User: The target is large ribosomal subunit protein uL18.

Target sequence: MSTTAIKRESRLKRKRRIRKKLSGTPERPRLSVFRSSRHIYAQIVDDISGHTLIAASSLEKTSKEQNDLKNNVAMARFVGKLVGERAVEKGIQSVVFDRNGFLYHGRVRAVSEGAREAGLIF

Starting binder: NILERIIEREYKKLKNEDDRRLVEKLLRIAKRARNPENRQIVLLFAYEALKEGMEEDAEAARHHHQ

Modelled complex:
């Protein structure tokens, strides 16, 4: 299979992400995940108002205080659980997951797993 | 605010459109943040994303000029 087929698959993923982002509602706000080489940032946003309702990241103090987390995947799961727990506390039960063009594996998948462990439905 | 200015200036230079849009989105999140600590965290994350995109651009340029 050629490089052209691989590029077409990447573009289709981006189109799905864009449509998914546009479908966020007050009843199902958007859980949006951003990844760098070293860090994870997750937020739940109300797409109507544009305001961030909940946020969690590997850069915040609560995450830095976790001395048992050995690797990036474990930290990502913790961040996912943290954002999910904060969301549930605020009365949010259901979200739309937005991976912002990142592949759904590794740390991005771990965020979703942690959020589900906290009780979020998506 | 110095970090935000740097990011605002430099992200437009990224070659990959998706990388530019990612950093732009993070800057918008930072601008709307009401909590100063969260604003700083988002800006630090945006800077990490900018650096990663610049490294990818530099690597692509090396392979193209090989």
């Amino acid at each position: 299979m050629s490089t052209t087929a691989i590029k077409r698959e990447s573009r289709l993923k981006r189109k799905r992400r864009i449509r998914k982002k546009l479908s966020g509602t007050p009843e199902r706000p958007r859980l949006s995940v951003f990844r760098s080489s070293r860090h994870i940032y997750a937020q739940i946003v109300d797409d109507i108002s544009g305001h961030t309702l909940i946020a969690a990241s590997s850069l915040e103090k609560t995450s830095k205080e976790q001395n048992d987390l050995k690797n990036n995947v474990a930290m990502a799961r913790f961040v996912g659980k943290l954002v999910g727990e904060r969301a549930v506390e605020k009365g949010i039960q259901s979200v739309v997951f937005d991976r912002n063009g990142f592949l759904y594996h590794g740390r991005v998948r771990a965020v979703s797993e942690g959020a589900r462990e906290a009780g979020l439905i998506f | 605010n110095i970090l935000e200015r740097i990011i605002e200036r430099e992200y437009k230079k990224l070659k990959n459109e998706d990388d530019r849009r990612l950093v732009e989105k993070l800057l918008r999140i930072a601008k709307r943040a009401r909590n100063p600590e969260n604003r700083q965290i988002v800006l630090l994350f945006a800077y990490e994303a900018l650096k990663e995109g610049m490294e990818e651009d530099a690597e692509a340029a090396r392979h193209h000029h090989q």

Model: Every structure and binding effect discussed here is computed, not measured.

User: What does R32L do in the binder's second helix?

Model: Predicted affinity is higher, so this becomes the current lead. The arginine only grazes target G50 and H51, whereas leucine rests against G50 and hydrogen-bonds to H51 through its backbone. A compact nonpolar side chain probably lets the helix settle against this strand.

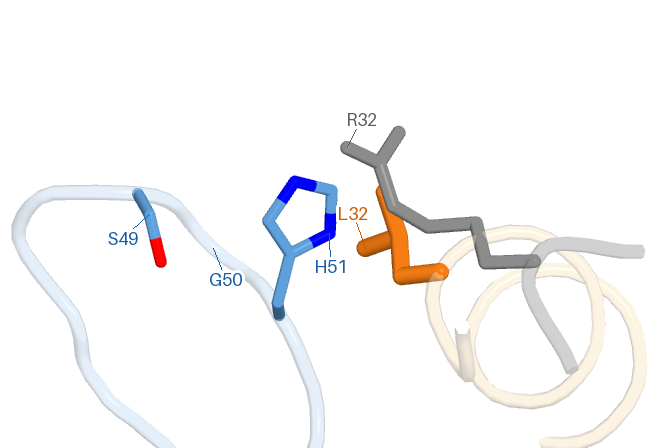
R32L near target S49, G50 and H51, with the old side chain gray, the new one orange and target residues blue. These views use one predicted model apiece and draw its polar contacts as dashes; the text goes by what most predictions agree on, which may be fewer bonds.

User: How about F45Y, in the third helix?

Model: Predicted affinity is far lower, and the binder has no reliable placement. The phenylalanine nestles among target F34, R35, S36, H39, I40, Y41 and L59. So enclosed a site may lack room or a partner for tyrosine's hydroxyl.

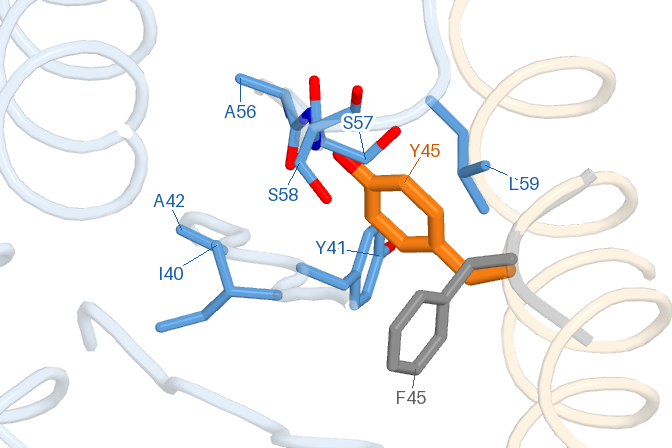
F45Y overlaid on the earlier pose, near target I40, Y41, A56 and L59.

User: And N38D, earlier in that helix?

Model: It gives lower predicted affinity. Asparagine hydrogen-bonds to the backbone of target L53 and touches A55, but aspartate holds no steady contact, and binder L32 loses its hold too. Aspartate cannot donate a hydrogen bond as the amide can, which may be the reason.

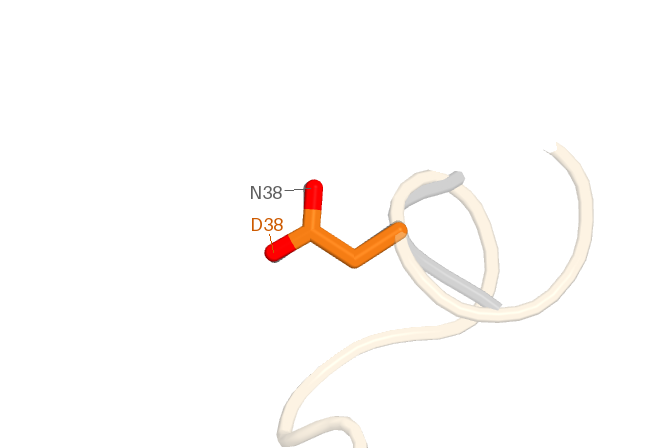
N38D, with the old binder overlaid on the new pose and no target residue close enough to draw.

User: What happens with K25W, in the second helix?

Model: Predicted affinity drops sharply. Lysine lies against target F34, although near the like charge of target R19. Tryptophan removes that charge, yet no dependable binding geometry emerges, perhaps because its rigid rings cannot fit where a flexible chain does.

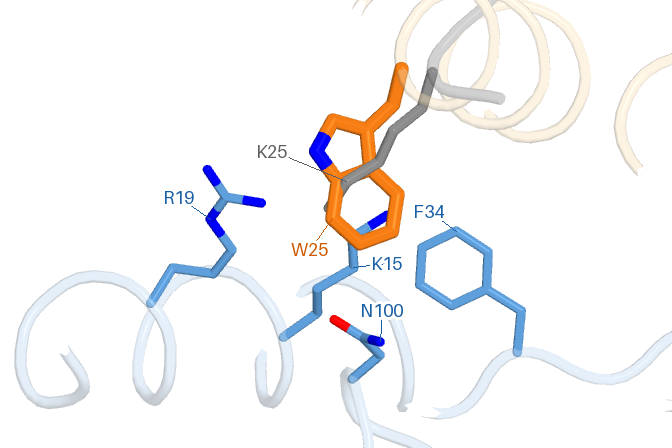
K25W beside target K15, R19, F34 and N100.

User: What about R34S, in the loop between those helices?

Model: The current lead keeps its place, as predicted affinity is lower. Arginine both leans on and hydrogen-bonds to target H51, while serine merely brushes target T52. Binder L32 also slips off target G50. Serine seems too short to cover the histidine.

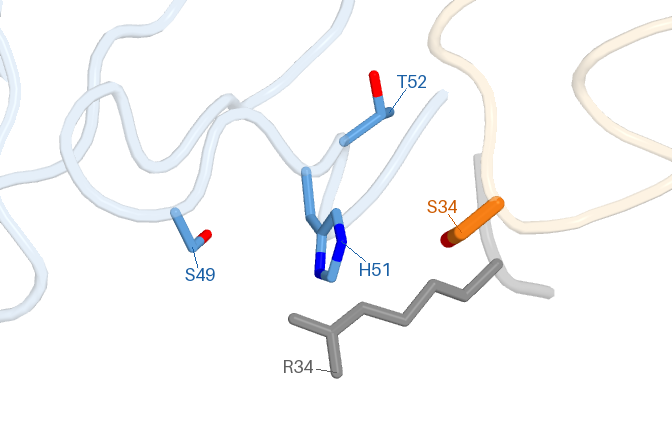
R34S with target S49, H51 and T52.

User: How does I29Q fare, in the second helix?

Model: Much lower predicted affinity results. Isoleucine spans target F34 and Q43, and with glutamine the binder finds no convincing position. A polar amide is probably a poor cover for the phenylalanine ring.

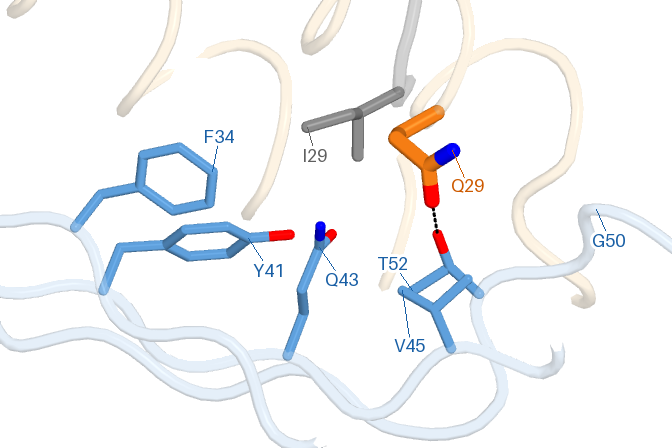
I29Q among target F34, Y41, Q43 and T52.

User: And L22M, earlier in the same helix?

Model: This raises predicted affinity and is carried forward with R32L. Leucine touches only target F34, while methionine also reaches F102. Its longer, flexible chain plausibly links the two aromatic rings. Binder E52 gains a hydrogen bond to target S37 as well, although contacts with target A55 and A56 are lost.

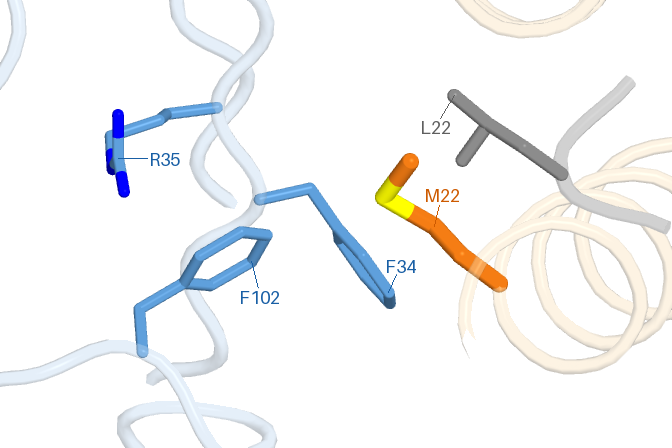
L22M next to target F34, R35 and F102.

User: What does V42K do in the third helix?

Model: Predicted affinity falls a long way. Valine sits against target Y41, and the lysine variant has no trustworthy pose. A long, charged side chain may be hard to accommodate against that ring.

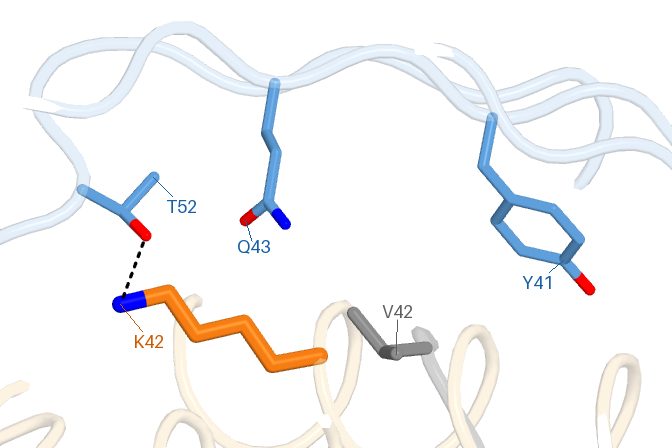
V42K near target Y41, Q43 and T52.

User: What about V42I at the same position?

Model: Here too, predicted affinity is far lower. Isoleucine still meets target Y41, while binder E52 loses a hydrogen bond to target S37 and binder K25 approaches the like charge of target R19. Other contacts are gained, so these changes hardly explain so large a drop. Space may simply be tight.

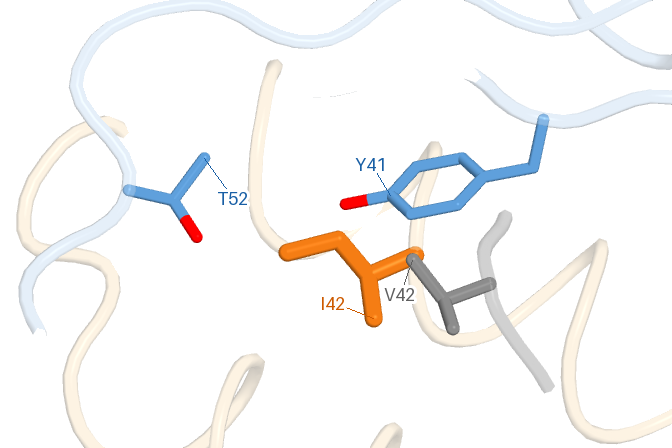
V42I beside target Y41 and T52.

User: How does K25H compare with the current lead?

Model: Its predicted affinity is much lower. Histidine keeps the contact with target F34, but binder M22 loses its own. Taken with tryptophan, this suggests that a ring at position 25 disturbs the arrangement around F34.

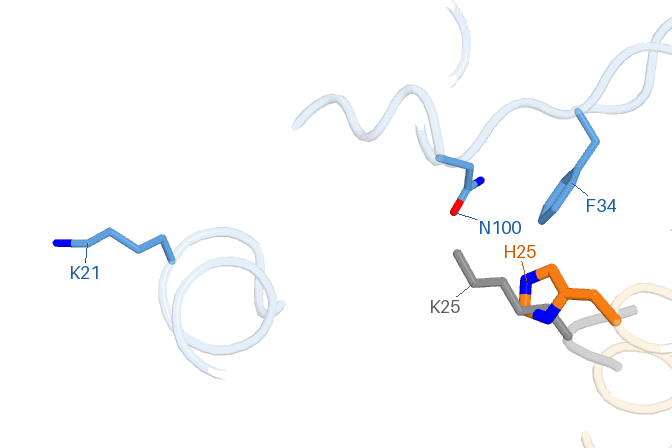
K25H with target K21, F34 and N100.

User: And E52K, further along the third helix?

Model: The charge reversal lowers predicted affinity. Glutamate lies against target S36 and S37 and hydrogen-bonds to S37, including its backbone. Lysine makes no lasting contact. It cannot accept those bonds, and nearby target R38 may repel it.

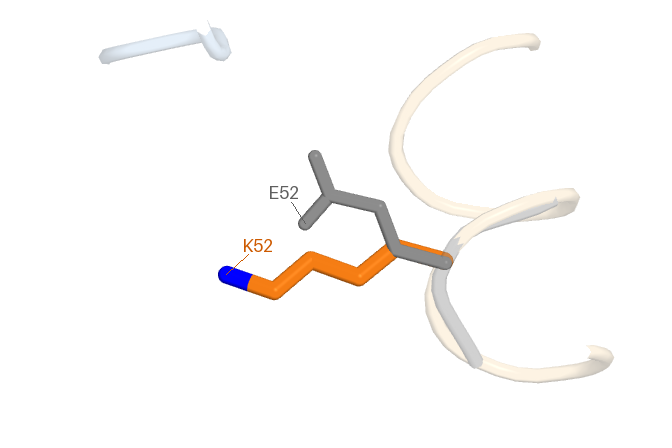
E52K, with the old binder overlaid on the new pose and no target residue near enough to show.

User: What comes of F45M?

Model: A large loss in predicted affinity. Methionine keeps most of phenylalanine's neighbors but misses target L59, and binder L32 and R34 both loosen their grip on target H51. Given the tyrosine result, the site appears to need a flat, nonpolar ring of phenylalanine's size.

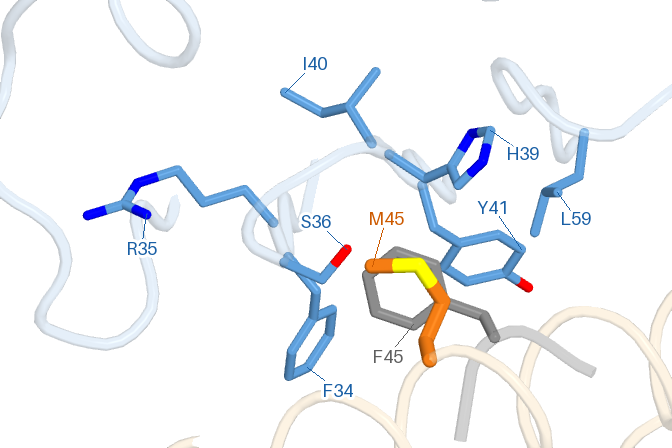
F45M among target F34, R35, S36, H39, I40, Y41 and L59.

User: And V42M?

Model: Predicted affinity is far below the current lead's. Valine's contact with target Y41 gives way to an uncertain pose. Lysine, isoleucine and methionine differ in chemistry but are all larger than valine, which points to a size limit.

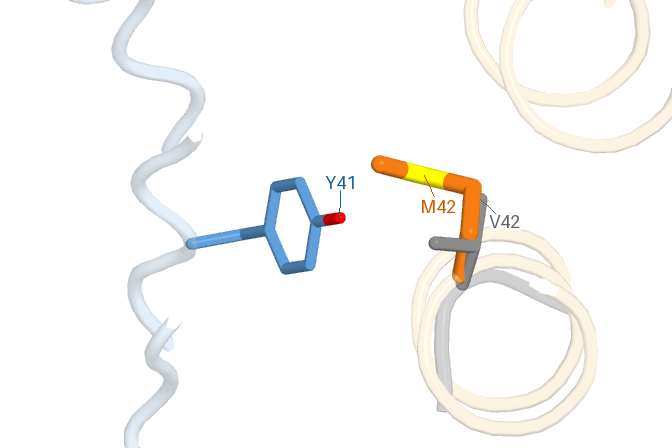
V42M beside target Y41.

User: What does L26D do in the second helix?

Model: It sends predicted affinity much lower, with no credible docking arrangement. Leucine is part of the nonpolar cluster over target F34. Burying a carboxylate there would probably cost its hydration while offering no charged partner.

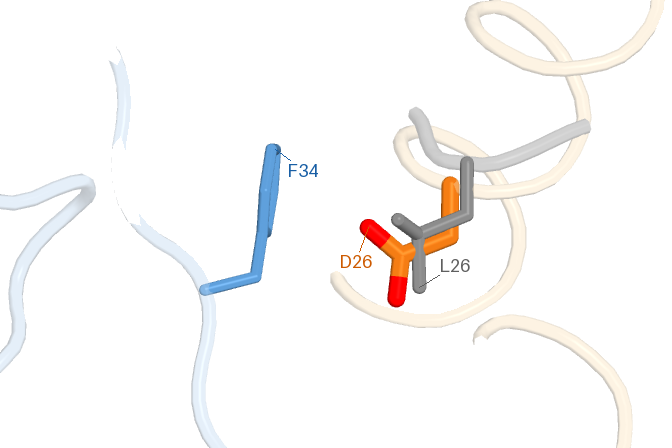
L26D overlaid on the earlier pose, next to target F34.

User: How about E52W?

Model: Predicted affinity is far lower. Glutamate's hydrogen bonds to target S37 are replaced by no well-defined binding mode. Tryptophan's bulky ring system seems ill suited to this polar loop.

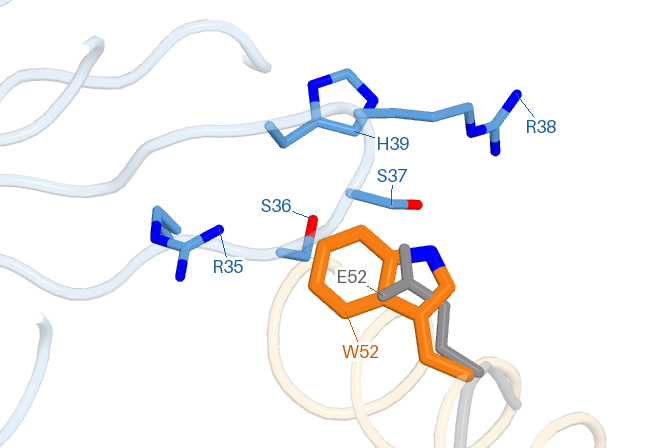
E52W overlaid on the earlier pose, along target R35, S36, S37, R38 and H39.

User: What happens in a round with I29V?

Model: Predicted affinity goes down. Valine, one carbon smaller, keeps isoleucine's contact with target Q43 but no longer reaches F34. Together with glutamine, this implies that the position needs both nonpolar character and reach.

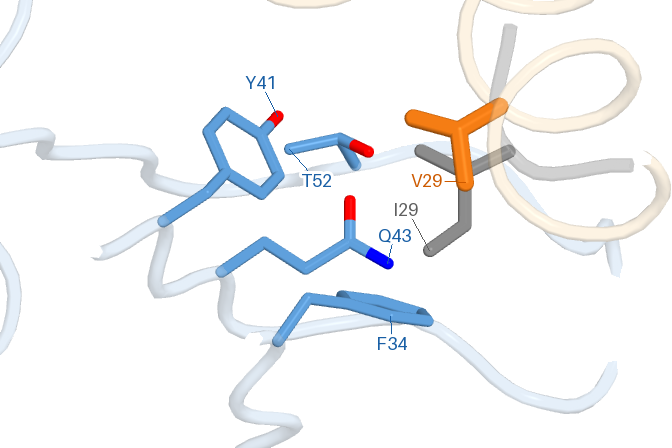
I29V near target F34, Y41, Q43 and T52.

User: And R34L, in the binder's loop?

Model: Predicted affinity is higher, making this the current lead. Leucine gives up arginine's hydrogen bond to target H51 but still rests on it. Binder L26 now meets target Y41, and binder N38 and I41 regain target A55, though binder E52 loses a bond to target S37. Considering serine too, covering H51 seems to matter more than hydrogen-bonding to it.

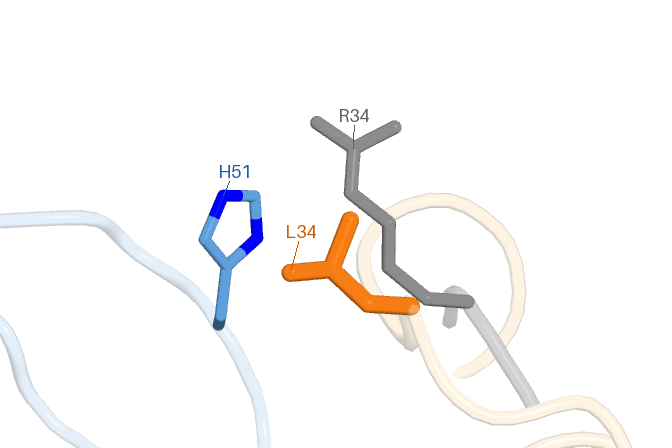
R34L against target H51.

User: What about A33S, next door?

Model: Predicted affinity is essentially unchanged, and the substitution is not kept. Alanine has no steady target contact, and serine only skims target T52. Binder N38 gains a hydrogen bond to the T52 backbone, with no evident benefit.

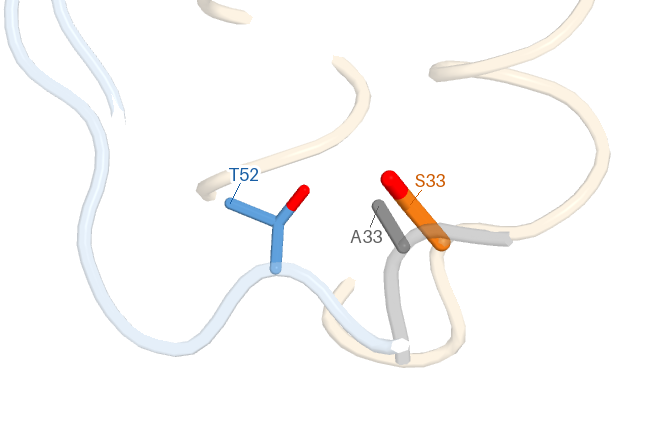
A33S near target T52.

User: How does E52Q turn out?

Model: It has much lower predicted affinity and no reliable pose. In the current lead, glutamate hydrogen-bonds to target S36 and to the backbone of S37 and R38. Glutamine is similar in shape but neutral. Since lysine and tryptophan also lose, this loop probably favors a negatively charged acceptor.

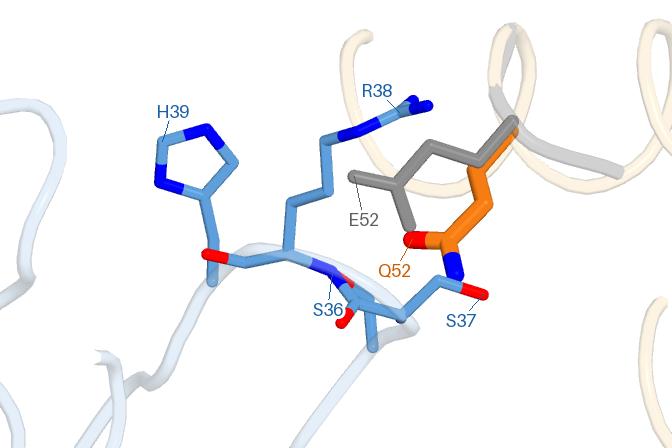
E52Q overlaid on the earlier pose, beside target S36, S37, R38 and H39.

User: Which design is best overall, and what does this target want?

Model: The best combines L22M, R32L and R34L, and its predicted affinity is far higher than the starting binder's, with a confidently modelled interface.

Final binder: NILERIIEREYKKLKNEDDRRMVEKLLRIAKLALNPENRQIVLLFAYEALKEGMEEDAEAARHHHQ

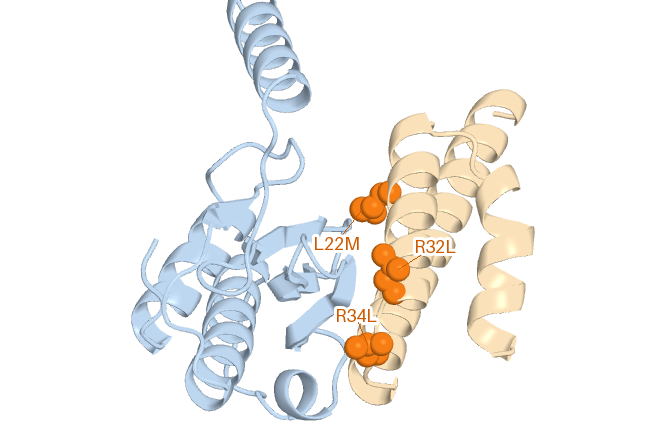
The final complex, with the target pale blue, the binder pale orange and side chains that differ from the start as orange spheres.

The predictions favor a closely fitted nonpolar core. Binder F45 fills the site bounded by target F34, Y41 and L59, and binder V42 meets target Y41 with apparently little room to spare. Target F34 is best covered by binder M22, L26 and I29, with a flexible lysine at 25. Leucines at binder positions 32 and 34 suit target G50 and H51, and asparagine is preferred to aspartate at 38.

At the polar edge, the predictions favor glutamate at binder position 52, bonding to the target's S36 to R38 loop. Binder E55 adds a salt bridge to target R38 and binder E56 a hydrogen bond to target S37, though neither is tested by substitution.

The changes to avoid, by these predictions, are rings at binder position 25, charged or polar groups at 26 and 29, shorter side chains such as valine at 29 or serine at 34, anything larger than valine at 42, and replacing F45 or E52, even with a close relative.